The starting design is a nanobody that sits against helices of an HPt domain-containing protein from Saccharospirillum.

Target: MSEQNPEPSDHLDEATLNELEALLEDDFVDLVETFLKDAQVRYDELAQTVKSTVAEDIRRAAHSFKGSSLNVGATRLAALCRELEDHAREGRIVYAKELLENIHHEMTVVDTLFRQRYL

Starting nanobody: EVQLVESGGGLVQPGGSLTLSCAASGFPVSTKIMAWYRQAPGKKRELVAGIFPEGGTYYMDSVKGRFTISRDNAKNSVYLQMNSLRAEDTAVYYCATAARIGGEWRAVWGQGTLVTVSS

In silico complex, binder last:
């Protein structure tokens, strides 16, 4: 039992989001929706690489998810992906399952925040 | 001062190709989301493609697979490679970013470059 109402500044970079809103205007909502759908696909792919236990596959999938998370200011999600990427780069996959669970939880937090604020 | 100058527009036959360029000044293109928009006569300006500081890209569905946005940090420029052009791609194309002006985020636009796809 650790669920609390998420605080946006703990999870999201407001400067990045304000920049995106100013540039994209009406298309910003479409970007947010696209990110959320894409994030689920990236999570599913990451989960498959964790099951495979192939460190290089985990590293590549985590690196990709980190990048897409940074694009929308999801900095905590990106930090979790970076941690998994770093461990996988060093061949330490024993942490991968726990980090995958943390990534999934953070995805749901970001999903909630984005839907509440923009959708 | 943030400035964007587009070039490379012209007349091209359907099925042809064209490369648009956007020279930026006043900021490194590597640090900001950059976008191409287009506006056909009598239509609203619409997002075509975007590129994030981290390198991810975004495309409207009608151009996906035909257009490629890219960035050259050494030349401080952004490009739009347009292949398999269609009559409906005829528009003035604008390069855009967001900048903080007077404490507010606002879009900054170039002058536009005309692309005409006609037999």
């Amino acid at each position: 039992m650790s669920e609390q109402n998420p605080e946006p500044s703990d999870h999201l970079d407001e400067a990045t989001l304000n920049e995106l809103e100013a540039l994209l205007e009406d298309d910003f909502v479409d970007l947010v929706e696209t990110f959320l759908k894409d994030a689920q696909v990236r999570y599913d792919e990451l989960a498959q690489t964790v099951k495979s236990t192939v460190a290089e596959d985990i590293r590549r999938a985590a690196h990709s998810f980190k990048g897409s998370s940074l694009n929308v200011g999801a900095t905590r999600l990106a930090a979790l992906c970076r941690e998994l990427e770093d461990h996988a780069r060093e061949g330490r996959i024993v942490y991968a399952k726990e980090l995958l669970e943390n990534i999934h939880h953070e995805m749901t937090v970001v999903d909630t925040l984005f839907r509440q604020r923009y959708l | 001062e943030v400035q964007l100058v587009e070039s490379g527009g012209g007349l091209v036959q359907p099925g042809g190709s064209l490369t648009l360029s956007c020279a930026a000044s006043g900021f490194p293109v590597s640090t900001k989301i950059m976008a191409w928009y287009r506006q056909a006569p009598g239509k609203k300006r619409e997002l075509v493609a975007g590129i994030f500081p981290e390198g991810g890209t975004y495309y409207m569905d009608s151009v996906k697979g035909r257009f490629t946005i890219s960035r050259d940090n050494a030349k401080n420029s952004v490009y739009l490679q347009m292949n398999s052009l269609r009559a409906e791609d005829t528009a003035v194309y604008y390069c855009a970013t967001a900048a903080r002006i007077g404490g507010e985020w606002r879009a900054v636009w170039g002058q536009g470059t005309l692309v005409t796809v006609s037999s």

Numbering is sequential along each chain, not by an antibody scheme. The binder's CDR1 and CDR3 gather around target Glu19 and Leu23, and CDR2 reaches target Leu31, Leu70 and Asn71. From the binder's framework, Tyr37 hydrogen-bonds to the backbone of target Leu23, while Leu47 rests on target Leu24 and Asp27.

All structures and outcomes here are predicted, not measured. Each mutant is made from, and compared with, the incumbent, the best design so far. Mutated residues belong to the binder, and the residues they touch belong to the target.

Problem 1. Ile33 contacts Glu19, Leu20 and Leu23, with a backbone hydrogen bond to Glu19, and Ala35 touches Leu23. What do I33Y and A35Y do together?

Solution. Computed binding drops steeply, and no reliable pose emerges. Two large rings probably crowd the helix, though neither can be blamed alone.

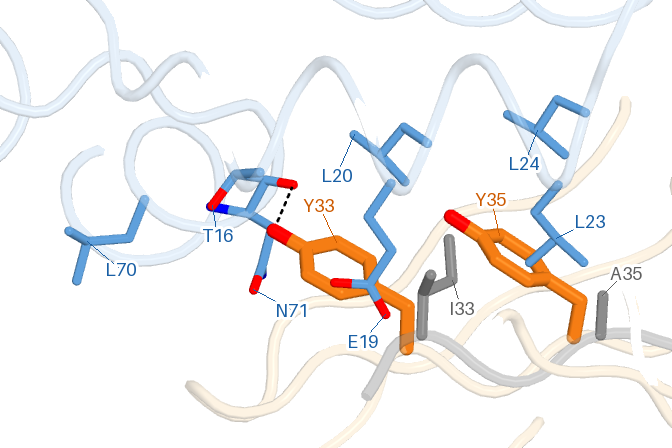
I33Y and A35Y near target Glu19, Leu20 and Leu23, with old side chains gray, new ones orange and target residues blue. Throughout, dashed lines are the polar contacts of just the one model drawn; some don't hold up in repeat predictions, and the text doesn't count them.

Problem 2. Trp105 in CDR3 lies against Asn18 and Glu19. How does W105K fare?

Solution. Computed binding goes down. Lys105 only grazes Glu19 and Ala22, suggesting that a positive charge near the acid cannot replace a ring's packing.

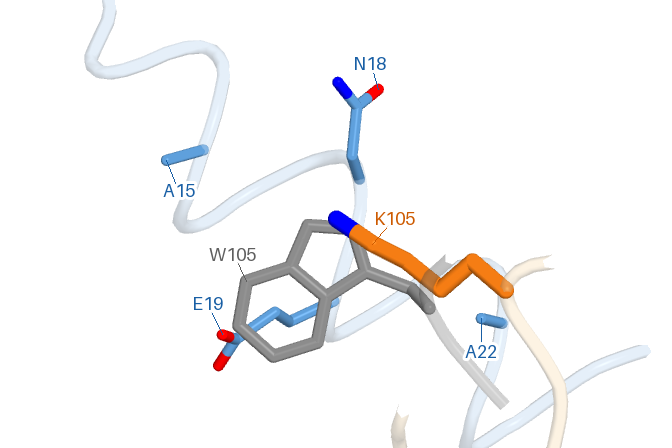
W105K beside target Asn18, Glu19 and Ala22.

Problem 3. Ile33 spans Glu19, Leu20 and Leu23, while Thr97 in CDR3 skims Leu23. What follows from I33K with T97Y?

Solution. The pair lowers computed binding. Lys33 touches Leu20 and forms a salt bridge with Glu19, but loses Leu23 and the backbone hydrogen bond. Binder Lys32 also loses its bridge to Glu19, so the new bridge may merely replace the old.

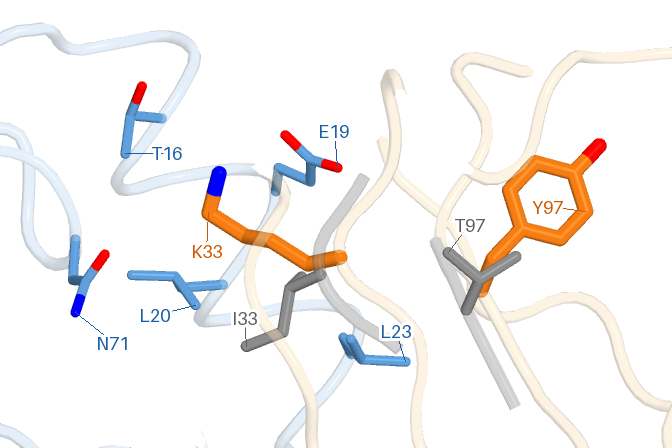
I33K and T97Y near target Glu19, Leu20 and Leu23.

Problem 4. Phe52 in CDR2 nestles among Leu20, Leu31 and Asn71. What does F52E do?

Solution. Computed binding falls sharply, leaving the pose uncertain. A carboxylate is presumably costly to bury beside leucines.

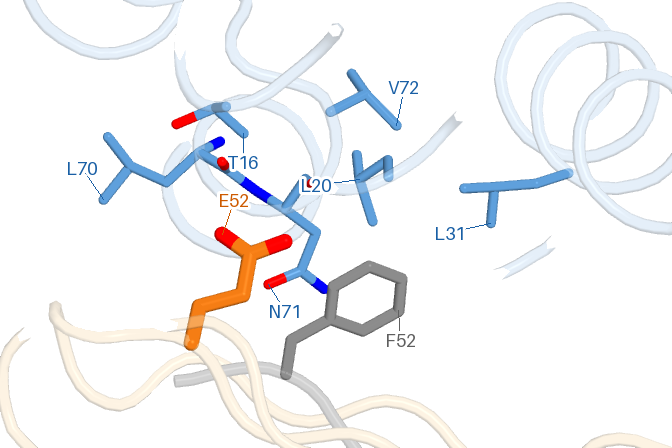
F52E among target Leu20, Leu31 and Asn71.

Problem 5. Near that same Phe52, Glu54 touches Leu70. What about F52N with E54F?

Solution. Computed binding is about level, and the incumbent stays. Asn52 hydrogen-bonds to Asn71, Phe54 rests on Leu70, and binder Tyr37 gains packing against Leu23. However, binder Ala35 leaves Leu23, and binder Leu47 leaves Leu24 and Asp27. Gains and losses appear to cancel.

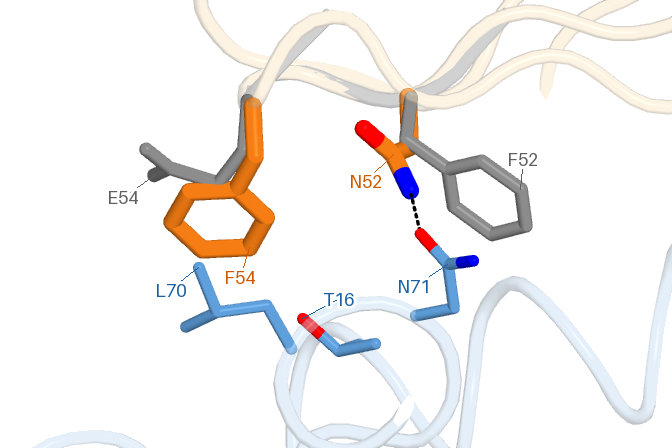
F52N and E54F near target Leu70 and Asn71, with the old binder overlaid on the new pose.

Problem 6. Ile33 meets Glu19, Leu20 and Leu23, and Trp105 meets Asn18 and Glu19. How does I33T with W105H fare?

Solution. Computed binding goes up, making this mutant the incumbent. Thr33 gives up Glu19 but keeps both leucines, while His105 covers Ala15, Asn18 and Glu19. Smaller side chains may fit the helix more comfortably, although the credit cannot be divided.

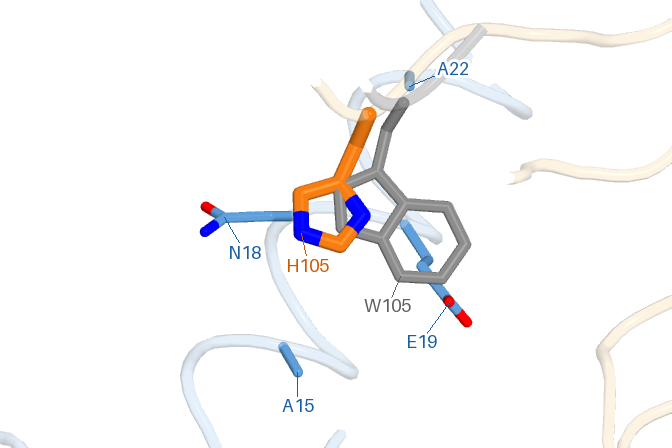
W105H beside target Ala15, Asn18 and Glu19.

Problem 7. Glu54 in CDR2 still leans on Leu70. What does E54N change?

Solution. Computed binding rises, and the mutation is carried forward. Asn54 hydrogen-bonds to Asn71 and the backbone of Gly67. Its amide can donate hydrogen bonds as a carboxylate cannot, which likely suits this site.

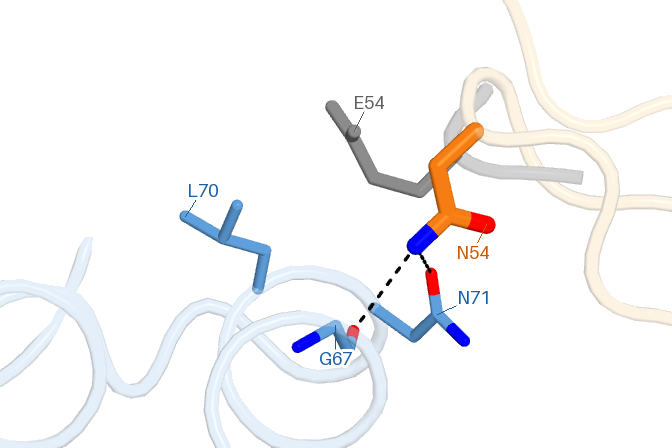
E54N beside target Gly67, Leu70 and Asn71.

Problem 8. Thr33 in CDR1 sits against Leu20 and Leu23. How does T33M compare?

Solution. Computed binding declines. Met33 keeps both leucines and adds Leu24, so contacts alone do not explain the loss. Confining a long, flexible side chain may cost more than it returns.

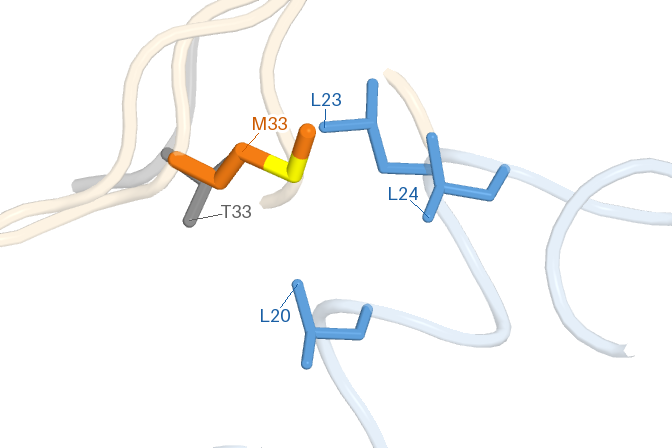
T33M against target Leu20, Leu23 and Leu24.

Problem 9. Arg100 in CDR3 has no lasting contact with the target. What does R100L do?

Solution. Computed binding hardly moves, and the incumbent remains. Leu100 finds no consistent partner either, so the position seems to lie outside the interface.

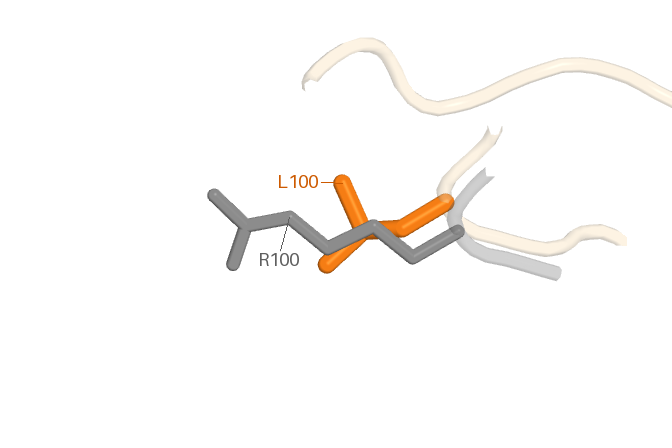
R100L, with no target residue near enough to draw.

Problem 10. Lys32 in CDR1 forms a salt bridge with Glu19, and Phe52 now touches Leu31 and Asn71. What comes of K32H with F52R?

Solution. Computed binding plunges, and the binder cannot be placed reliably. Losing the lysine's charge, putting a charge beside Leu31, or both could be responsible.

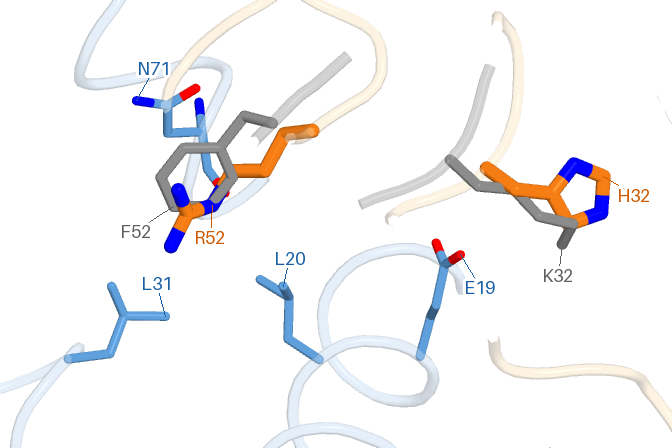
K32H and F52R near target Glu19, Leu31 and Asn71.

Problem 11. Thr33 contacts Leu20 and Leu23, and Ala98 in CDR3 contacts Glu19. What about T33V with A98G?

Solution. Computed binding goes far down. Val33 retains both leucines, whereas Gly98 only brushes Glu19 and Leu23. Glycine may remove useful packing and loosen the loop, but the valine could also contribute.

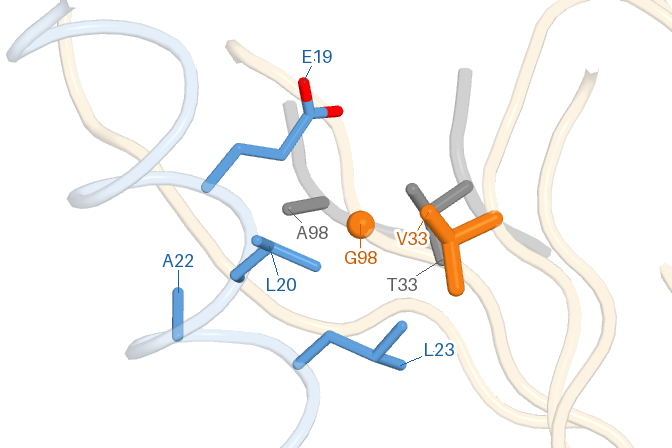
T33V and A98G near target Glu19, Leu20 and Leu23.

Problem 12. Phe52 rests against Leu31 and Asn71. How does F52K fare?

Solution. There is a large fall in computed binding, with no dependable pose. As with glutamate, a charged chain seems a poor substitute for the ring.

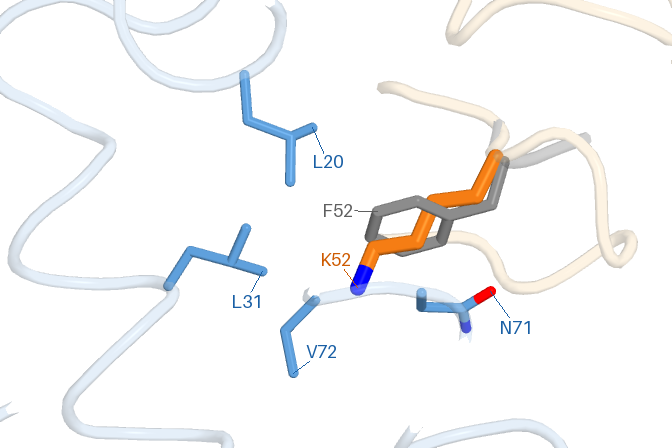
F52K overlaid on the earlier pose, near target Leu20, Leu31 and Asn71.

Problem 13. Phe52 meets Leu31 and Asn71, while Ala96 just reaches Leu23. What do F52L and A96L do?

Solution. They send computed binding far down, and the pose is unresolved. Leucine may fail to replace the flat ring at 52, or be too bulky at 96.

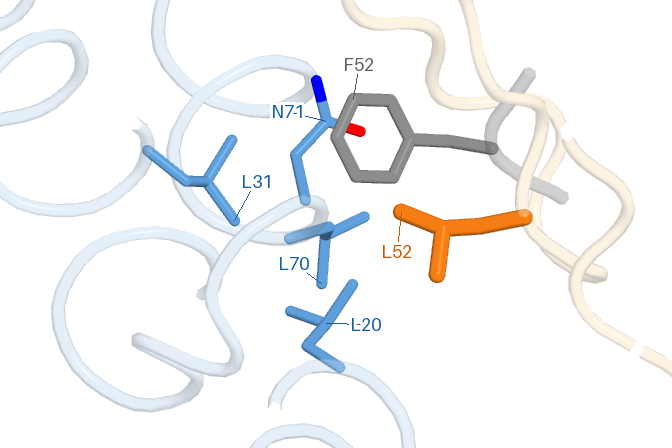
F52L among target Leu20, Leu31 and Asn71.

Problem 14. With Phe52 still on Leu31 and Asn71, what does F52N do alone?

Solution. Computed binding drops heavily, without a trustworthy pose. The same mutation is tolerated alongside E54F in Problem 5. Perhaps Phe54 there makes up for the missing ring, though the backgrounds also differ at 33 and 105.

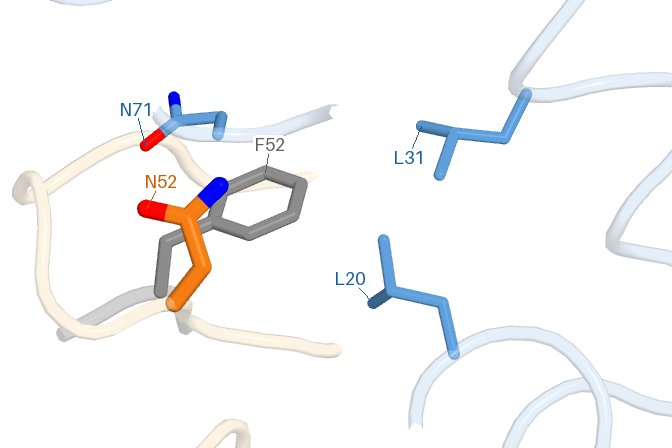
F52N overlaid on the earlier pose, near target Leu20, Leu31 and Asn71.

Problem 15. Tyr58 in CDR2 touches Leu31 in the starting design but has no regular partner in the incumbent. What follows from Y58F?

Solution. Computed binding goes up, and this mutant becomes the incumbent. Phe58 settles against Leu24. Without its hydroxyl, the ring probably sits more easily on that nonpolar side chain.

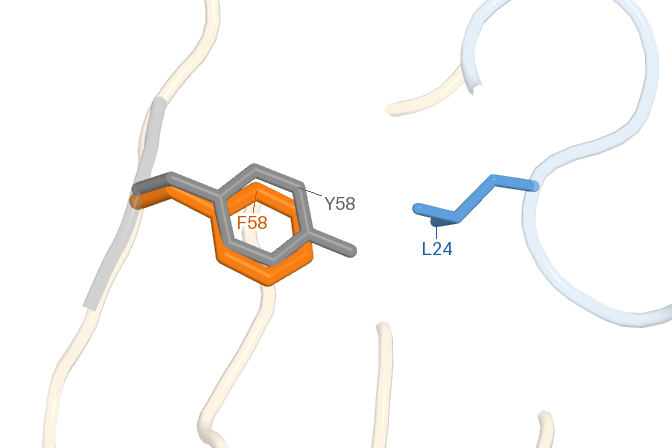
Y58F beside target Leu24.

Problem 16. Asn54 hydrogen-bonds to Asn71 and the Gly67 backbone, and Thr97 skims Leu23. How does N54Q with T97V compare?

Solution. Computed binding is essentially unchanged, so neither mutation is kept. Gln54 trades the hydrogen bonds for packing against Leu70 and Asn71, Val97 still skims Leu23, and binder Lys32 adds packing against Glu19. The new contacts may offset the lost bonds.

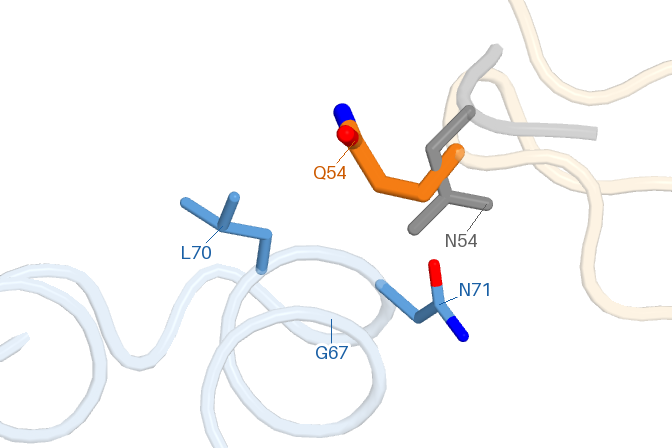
N54Q beside target Gly67, Leu70 and Asn71.

Problem 17. Asn54 holds the same hydrogen bonds to Gly67 and Asn71. What does N54D do?

Solution. It brings computed binding down. Asp54 keeps the bond to Asn71 but merely touches Gly67. As with glutamate here, the likely drawback is a negative charge with no hydrogen to donate.

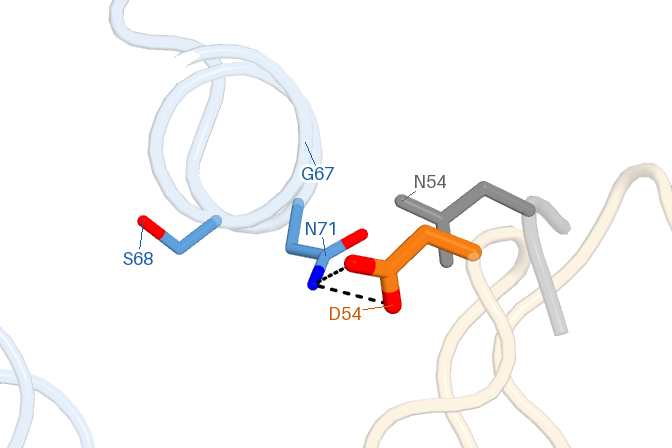
N54D beside target Gly67, Ser68 and Asn71.

The best design overall carries I33T, E54N, Y58F and W105H, and its computed binding is far above that of the start.

Final nanobody: EVQLVESGGGLVQPGGSLTLSCAASGFPVSTKTMAWYRQAPGKKRELVAGIFPNGGTFYMDSVKGRFTISRDNAKNSVYLQMNSLRAEDTAVYYCATAARIGGEHRAVWGQGTLVTVSS

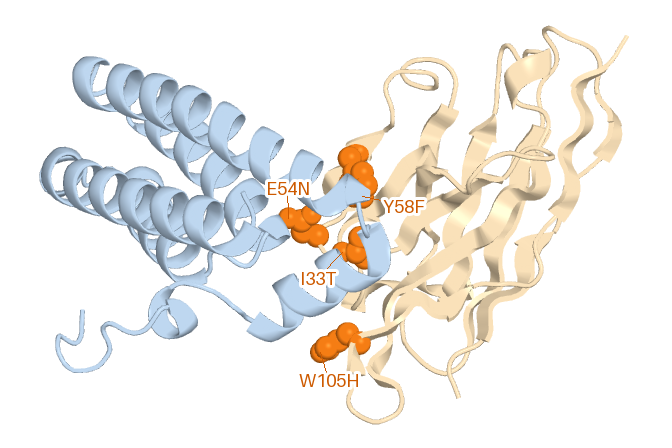
The final complex, with the target pale blue, the binder pale orange and side chains that differ from the start as orange spheres.

The predictions favor a binder that covers the target's leucines closely and meets the polar groups around them. On the binder, that means compact Thr33 and Ala35 over target Leu23, an aromatic Phe52 against target Leu31 and Asn71, and nonpolar Leu47 and Phe58 on target Leu24. Binder Lys32 supplies the salt bridge to target Glu19, flanked by a small Ala98 and a ring at 105, while binder Tyr37 bonds to the target backbone. Position 54 favors a neutral amide near target Gly67 and Asn71, and position 100 appears to matter little.

The predictions disfavor charge at 52 or removing its ring without compensation, acids at 54, long side chains at 33 and lysine at 105. Bulk at 35 or 96, histidine at 32 and glycine at 98 are also suspect, though each appears only alongside another mutation.